A histidine, the first of an adjacent pair at the end of a helix, marks one side of the site studied here. Next to it lie a short loop, the target's last strand and the face of another helix. The target is a nucleotide-binding universal stress protein of the UspA family, from Bacillaceae.

Target sequence: MTQRILVPVDGSEGALHAINEAVQLAKQFQTTPEIVLLHVKHSYPLVTSMGAVPFNIDEVLEEESKEALKRARTILQEADIPHQTESRSGDPATEICELAKEVDMVVMGSRGLGPFREVVLGSVSSKVLHHSKVPVTIVK

The starting design is a 63-residue minibinder: MIIIYVPLDNEKAFLMLEQMVLNRAKNDPTLSLKMEVDIVKIEGEDEEDPEQWRLIAEFKKKN

Structure prediction before any mutation:
């Protein structure tokens, strides 16, 4: 049975650390796992964002998604790791947990580490840790 | 540096952790890492999200 590892990407340094760790983990398995890259596009409520966001916010978010996925895909291609990409819209934690039901593990970044055994988590990773039914690996 | 959070009620998750431990031992013949294990509480954001418990495994360099 081929293992599947979900790696959420958002273009951050933490996401890149998570991809690099997922590559290292994948190389250690006898049967190389497939990595599922997930980018979740945020949506802005039209009313709340009309005065505060750029006129072309949808185009900006789509280009950022393309850049985040492109860098992650390049890393996986150069490492010869089987992978697929998923793009969804909505709340990141919700979408991550839904797709996680179809994988064996989640690998994602953190905002940093506190004192011994303490982790400073972002809001997305905290919600994922709370709701995930599969192991979640946090990468510094 | 990684920390793995494992749900306590998922047997498959524990098998995955076991495989990861064995793989690391095979791929680090100097045994340069140690694994520290604990059980921690993950707090919910509000009253609707009850606290959850997880086994954590942290891989660290030996001193």
């Amino acid at each position: 049975m081929t293992q599947r590892i979900l790696v959420p990407v958002d273009g951050s340094e933490g996401a890149l650390h998570a991809i690099n760790e997922a590559v290292q983990l994948a190389k250690q398995f006898q049967t190389t796992p497939e990595i599922v890259l997930l980018h979740v596009k945020h949506s802005y409520p039209l009313v709340t964002s009309m005065g505060a966001v750029p006129f072309n916010i949808d185009e900006v978010l789509e280009e950022e998604s393309k850049e985040a996925l492109k860098r992650a895909r390049t890393i996986l291609q150069e490492a010869d790791i089987p992978h697929q990409t998923e793009s969804r819209s909505g709340d990141p934690a919700t979408e991550i947990c839904e797709l996680a039901k179809e994988v064996d593990m989640v690998v994602m970044g953190s905002r940093g580490l506190g004192p011994f055994r303490e982790v400073v988590l972002g809001s997305v990773s905290s919600k994922v840790l709370h709701h995930s039914k599969v192991p979640v690996t946090i990468v510094k | 540096m990684i920390i793995i959070y494992v749900p306590l009620d998922n047997e498959k998750a524990f098998l995955m952790l076991e495989q990861m431990v064995l793989n690391r031992a095979k791929n680090d013949p100097t045994l340069s890492l140690k694994m520290e294990v604990d059980i921690v509480k993950i707090e919910g954001e509000d009253e609707e999200d009850p606290e959850q418990w997880r086994l954590i495994a942290e891989f660290k360099k030996k001193n």

Every structure and binding effect described here is a computed prediction, with no measurement behind it. The binder's first strand pairs with the target's last, its helix lies against target Leu25 and Phe29, and its later strands and loop approach that histidine, target His130. Each mutant is built on and compared with the template, the best binder so far.

What does N10L/Q19E/E36D do, given that binder Asn10 hydrogen-bonds to the backbone of target Lys133, binder Gln19 rests on target Phe29, and binder Glu36 has no stable contact? It is far inferior by the score, and no reliable complex emerges. Leucine cannot make the side-chain hydrogen bond, and glutamate may sit poorly against an aromatic ring, but the mutations cannot be judged separately.

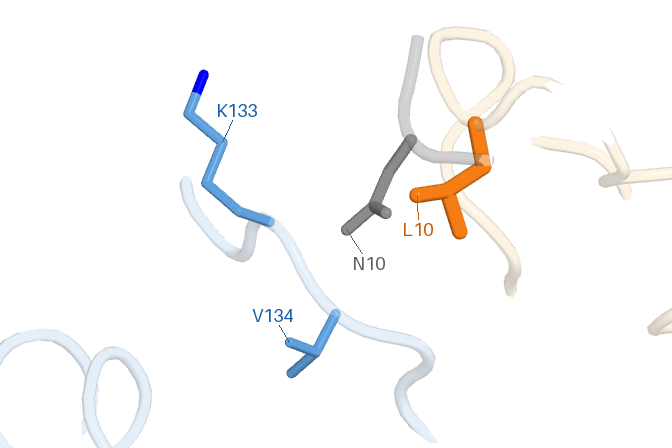
N10L near target Lys133 and Val134, with the old side chain in gray, the new one in orange and target residues in blue. In every panel, a dashed line is a polar contact in that particular model; only those that persist from model to model count as bonds in the text.

How does I4M/Y5Q/I42M fare? Binder Ile4 lies on target Thr137 and binder Ile42 on target His130, while binder Tyr5 contacts target Leu129 and Ile138 and pairs its backbone with target Val136. Predicted binding is greatly reduced, leaving the binder's placement uncertain. One plausible cause is that polar glutamine cannot cover hydrophobic side chains as a ring does.

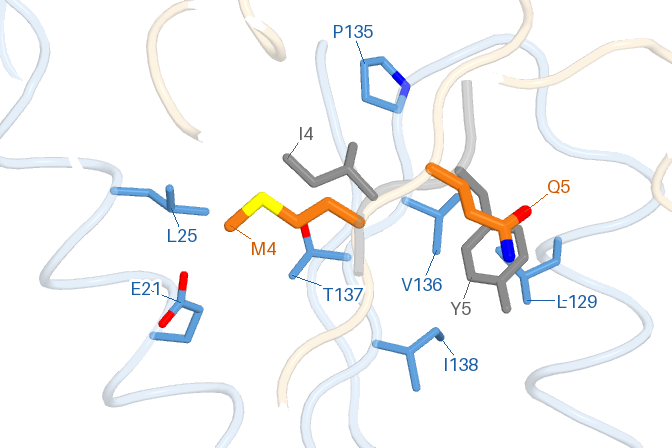
Y5Q and I4M with target Leu129, Val136, Thr137 and Ile138.

What follows from N10L/M20L/Q52Y, where binder Asn10 bonds to target Lys133, binder Met20 contacts target Leu25 and Met105, and binder Gln52 leans on target His130? The mutant outperforms in silico and becomes the template. Binder Leu20 adds target Phe29 to its partners, and binder Tyr52 contacts target Leu129 and hydrogen-bonds to the backbone there and at target Ser132. Binder Leu10 has no lasting contact. The binder also shifts, bringing its Val6 onto target Pro135 and giving up the salt bridge from its Lys12 to target Asp104. Better hydrophobic fit and the new hydrogen bonds may both help, and N10L is evidently tolerable in this company.

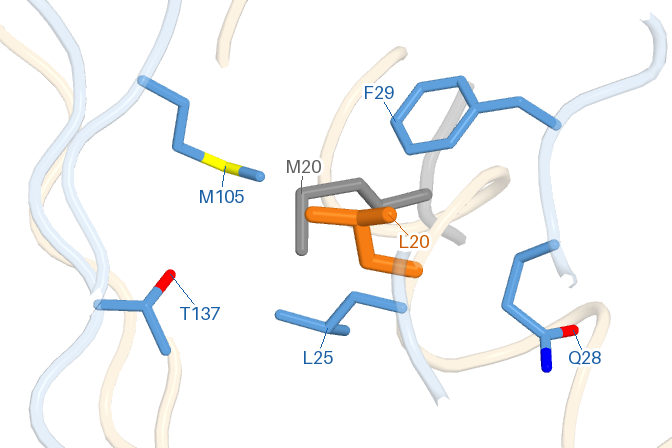
M20L among target Leu25, Gln28, Phe29 and Met105.

Where does I2H/I3Q/D49Q lead? Binder Ile2 touches target Glu21 and Val139, binder Ile3 touches target Val119 and Lys140 while pairing with target Ile138, and binder Asp49 grazes target His130. It underperforms badly in silico, with no dependable binding arrangement. Making two neighboring strand residues polar may remove too much nonpolar cover from the pairing.

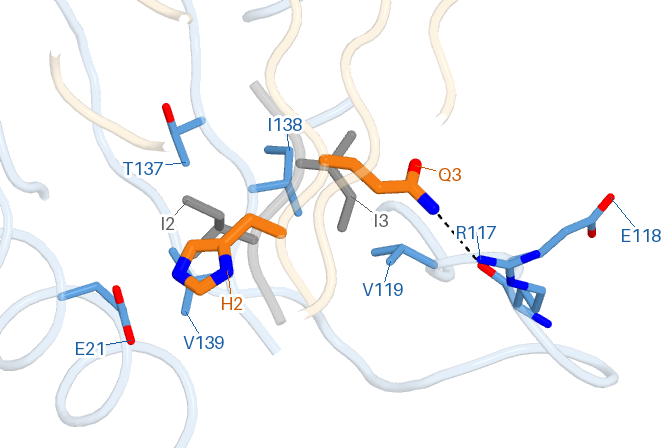
I3Q and I2H with target Glu21, Val119, Ile138 and Val139.

What about E45S/E47L/E48D in the binder's loop, where Glu45 and Glu47 hold no regular contact and Glu48 only brushes target His130? Predicted binding is improved, and this mutant is the new template. Binder Ser45 and Asp48 just reach target His130, and binder Leu47 stays free, so the contacts do not explain the gain. Shedding two negative charges from an acidic loop might play a part.

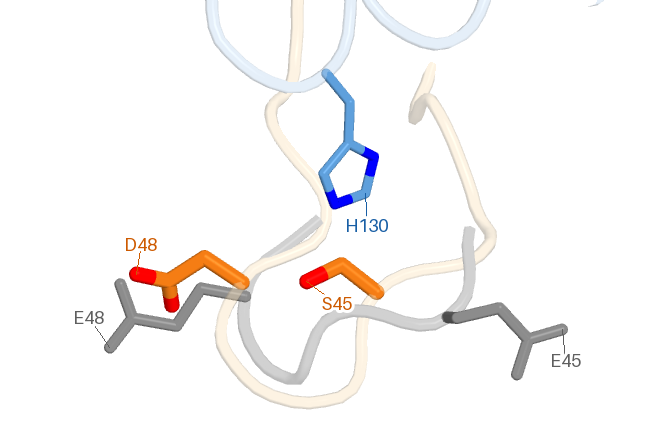
E45S and E48D near target His130, with the old binder overlaid on the new pose.

How does the template respond to I2V/I4N/Y5Q? Binder Ile2 lies against target Glu21, Thr137 and Val139, binder Ile4 against target Thr137, and binder Tyr5 against target Leu129 and Ile138. The result is much inferior by the score and cannot be placed with confidence. All three mutations shrink the strand's hydrophobic surface, a likely shared cause.

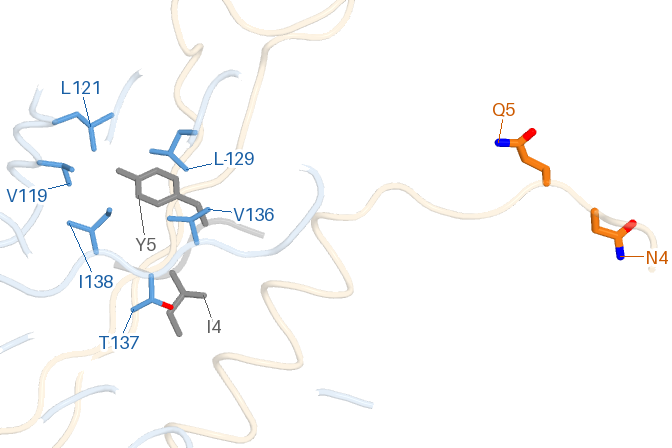
Y5Q and I4N overlaid on the earlier design's pose, with target Leu129, Thr137 and Ile138.

What is the effect of L8K, at a binder loop leucine with no steady partner on the target? This mutant is superior by the score and takes over as template. The lysine has no partner either, but other contacts move: binder Met16 settles on target Phe29 and binder Leu17 on target Met105 and Pro135, while binder Pro7, Met16 and Gln19 each give up a contact. The benefit seems indirect, perhaps because a solvent-friendly residue in the loop lets the helix seat differently.

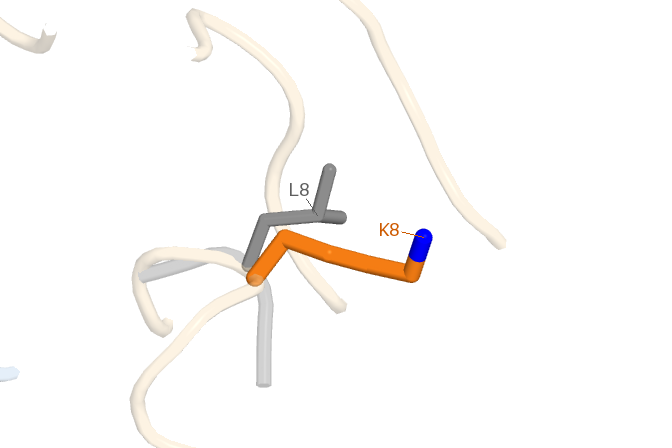
L8K, with no target residue close enough to be drawn.

What does R24Q/E43T/L47N bring? Binder Arg24 forms a salt bridge with target Glu21 and lies along target Gln24 and Gln28. The backbone of binder Glu43 hydrogen-bonds to target His130, and binder Leu47 skims target Lys133. Predicted binding is reduced. Binder Gln24 keeps only target Gln28, binder Thr43 hardly reaches the histidine, and binder Asn47 has no stable contact. The lost salt bridge and hydrogen bond are both reasonable suspects.

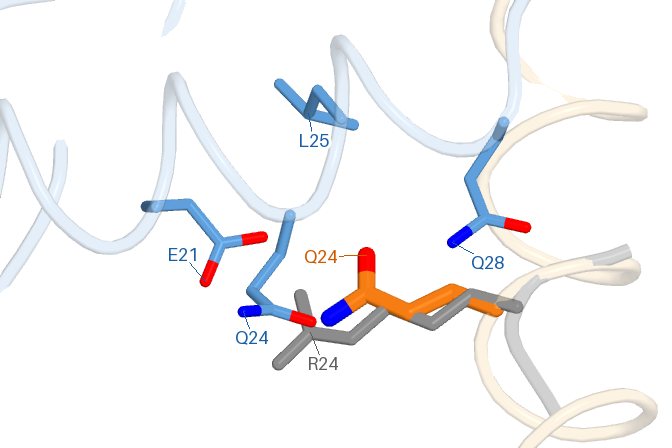
R24Q with target Glu21, Gln24, Leu25 and Gln28.

How does I2V/I4E/L47R compare, with binder Ile2 on target Glu21, Thr137 and Val139, binder Ile4 on target Thr137, and binder Leu47 just touching target Lys133? It underperforms severely in silico and yields no trustworthy complex. A glutamate in a packed strand position, not far from target Glu21, could be costly, though the other mutations may contribute.

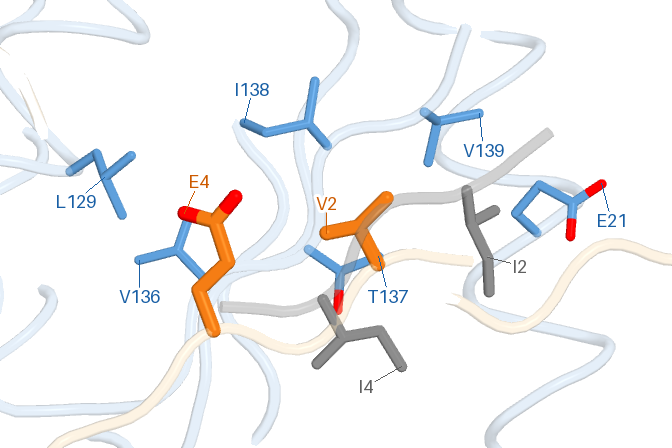
I2V and I4E overlaid on the earlier design's pose, with target Glu21, Thr137 and Val139.

What happens with Y5M alone, replacing the binder ring that spans target Leu129 and Ile138? Predicted binding is sharply reduced. The methionine keeps target Leu129 and the backbone bond to target Val136 but misses target Ile138, and binder Ile2, Met16 and Leu17 each lose a contact. A hydrophobic side chain is apparently not enough here, and the ring's breadth may help seat the whole binder.

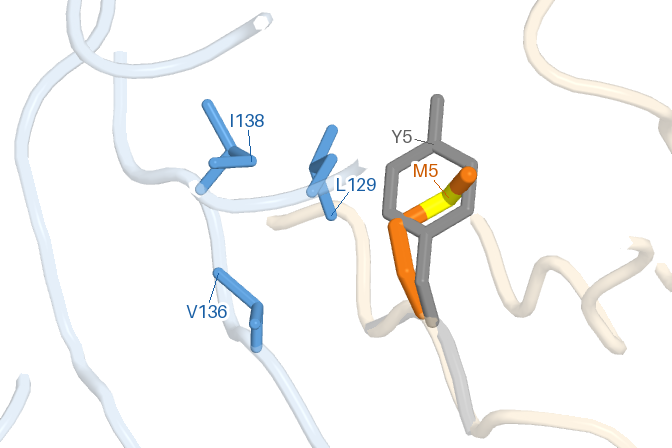
Y5M with target Leu129, Val136 and Ile138.

What comes of M1Q/I2Y/M16Y? Binder Met1 pairs with and rests on target Lys140, binder Ile2 meets target Glu21, Thr137 and Val139, and binder Met16 meets target Phe29. The mutant is inferior by the score. Yet those contacts all survive, binder Gln1 adds target Phe116 and another hydrogen bond to target Lys140, and binder Tyr16 bonds to the backbone of target Gln30. The only loss is the hydrogen bond from binder Tyr52 to target Leu129, so the contacts explain little.

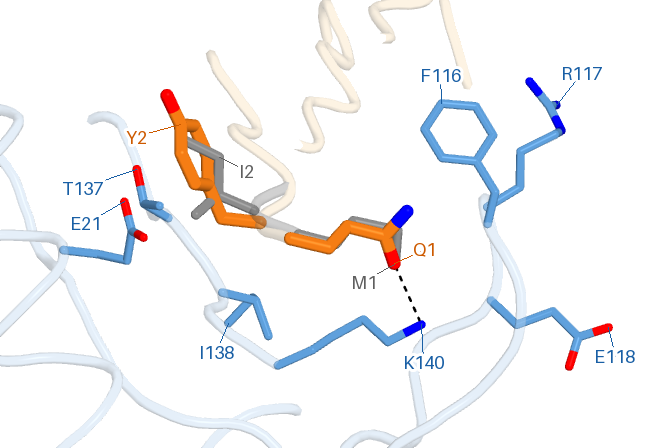
M1Q and I2Y with target Glu21, Phe116, Thr137 and Lys140.

What does V6I do where the binder's valine sits on target Pro135? Predicted binding is essentially unchanged, and the template stays. Isoleucine makes the same contact, suggesting room for an extra carbon but no reward for it. Binder Tyr52 again loses its hydrogen bond to target Leu129, so that loss alone probably does not account for the previous result.

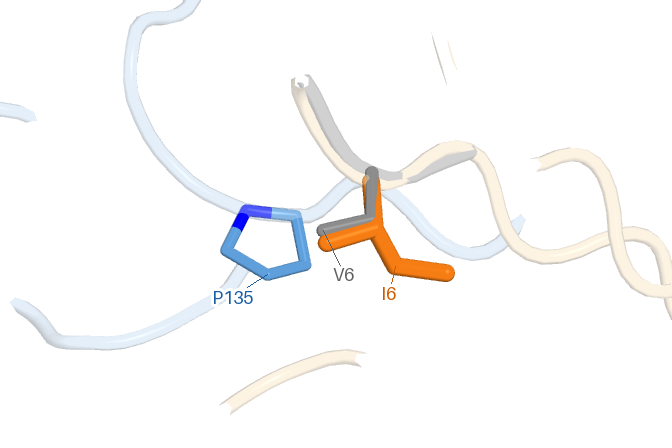
V6I beside target Pro135.

How does Y5I perform in place of the binder tyrosine that covers target Leu129 and Ile138? It is far inferior by the score, without a credible docked position. Isoleucine suits strands and is hydrophobic, but it is short and branched. Taken with the methionine and glutamine mutants, this suggests that the spot needs a long, flat side chain.

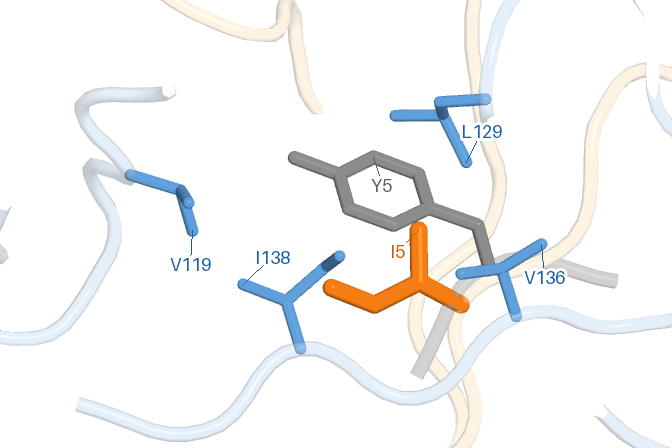
Y5I with target Val119, Leu129, Val136 and Ile138.

And L10E/L17I/E43L? Binder Leu10 grazes target Lys133, Val134 and Pro135, binder Leu17 nestles among target Leu25, Met105 and Pro135, and the backbone of binder Glu43 bonds to target His130. This mutant underperforms in silico. Binder Ile17 no longer reaches target Leu25, binder Glu10 has no steady contact, and binder Leu43 only brushes the histidine. A new salt bridge from binder Glu36 to target Arg117 and a backbone bond from binder Ile42 to target His130 do not compensate. Isoleucine's shape may fit the hydrophobic patch less well, although that mutation is not isolated.

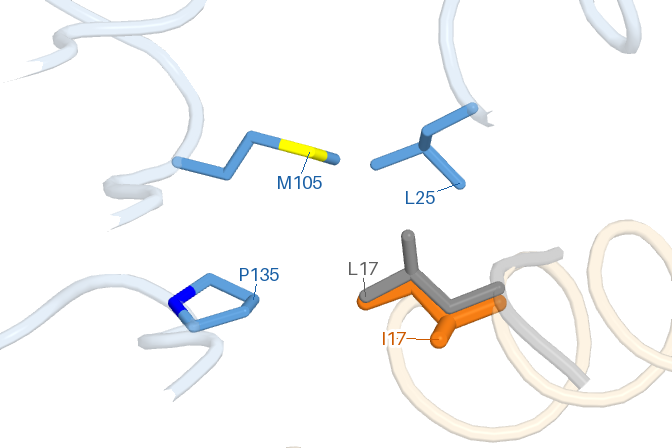
L17I with target Leu25, Met105 and Pro135.

What results from L20P/R24E/S45Q, when binder Leu20 contacts target Leu25, Gln28 and Phe29, binder Arg24 bridges to target Glu21, and binder Ser45 lightly touches target His130? Predicted binding is reduced by a wide margin. Binder Pro20 loses target Leu25, binder Glu24 puts a negative charge beside target Glu21, and binder Gln45 has no stable contact. Binder Ile2 and Met16 also lose contacts. Charge repulsion and a proline within the helix are both likely liabilities.

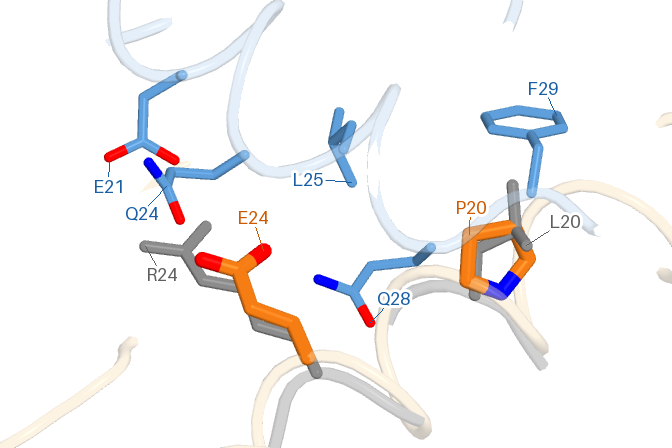
R24E and L20P with target Glu21, Leu25, Gln28 and Phe29.

What does P7E do at a binder proline that only skirts the target loop from Ser132 to Pro135? The mutant underperforms heavily in silico, and its position on the target is unresolved. Such faint contacts do not explain this. Proline may hold the end of the binder's strand in shape, or a charge may be unwelcome so close to the target's backbone.

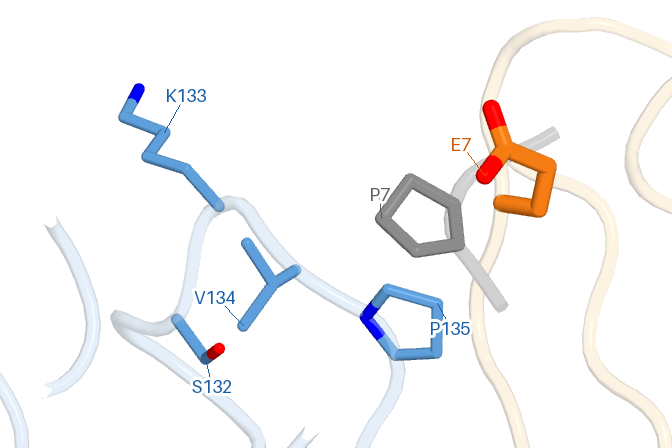
P7E with target Ser132, Lys133, Val134 and Pro135.

How does I3Q/L10Y/A13I turn out? Binder Ile3 pairs with target Ile138 and leans on target Lys140, binder Leu10 grazes target Lys133 through Pro135, and binder Ala13 just meets target Pro135. It is inferior by the score. Binder Gln3 keeps the backbone pairing but loses the lysine, which may be the cost. The bulkier binder Tyr10 and Ile13 make only glancing contact, with target Lys133 and Pro135 respectively.

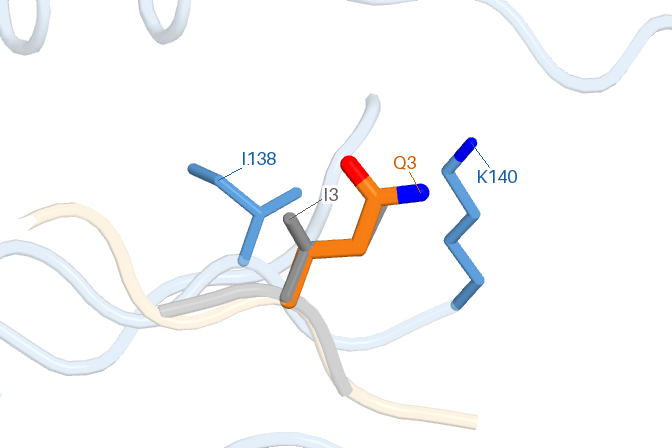
I3Q with target Ile138 and Lys140.

The best design overall carries N10L/M20L/Q52Y, E45S/E47L/E48D and L8K. It is far superior to the start by the score, and its interface is predicted with confidence.

Final sequence: MIIIYVPKDLEKAFLMLEQLVLNRAKNDPTLSLKMEVDIVKIEGSDLDDPEYWRLIAEFKKKN

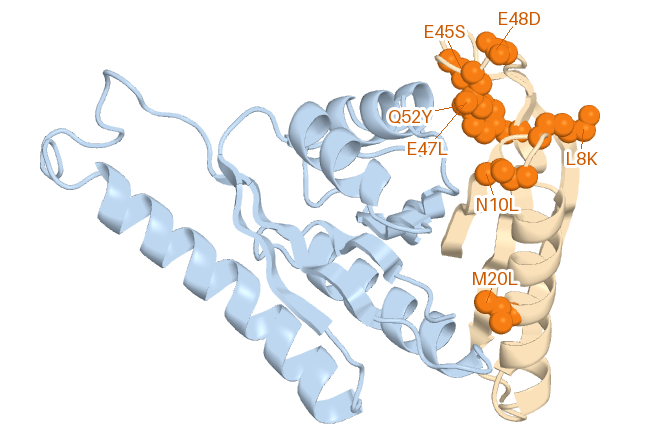
The whole final complex, with the target in pale blue, the binder in pale orange and side chains that differ from the start as orange spheres.

For this target, the predictions favor a binder strand whose positions 1, 3 and 5 pair with the backbone of target Lys140, Ile138 and Val136. The clearest preference is for binder Tyr5 across target Leu129 and Ile138, with Pro7 kept nearby and either valine or isoleucine at position 6. Isoleucines at binder positions 2 to 4 are favored too, though the evidence comes only from combined mutations.

On the binder's helix, the favored design sets Met16, Leu17 and Leu20 against the hydrophobic patch of target Leu25, Phe29, Met105 and Pro135, with positive Arg24 facing target Glu21. Around target Leu129 and His130 it uses binder Ile42, Tyr52 and backbone hydrogen bonds from a less acidic loop. Away from the target, lysine is preferred to leucine at binder position 8. The predictions argue against replacing Tyr5 with a smaller side chain, making the pairing strand polar, putting proline in the helix or placing an acid opposite target Glu21, and added contacts alone do not guarantee better predicted binding.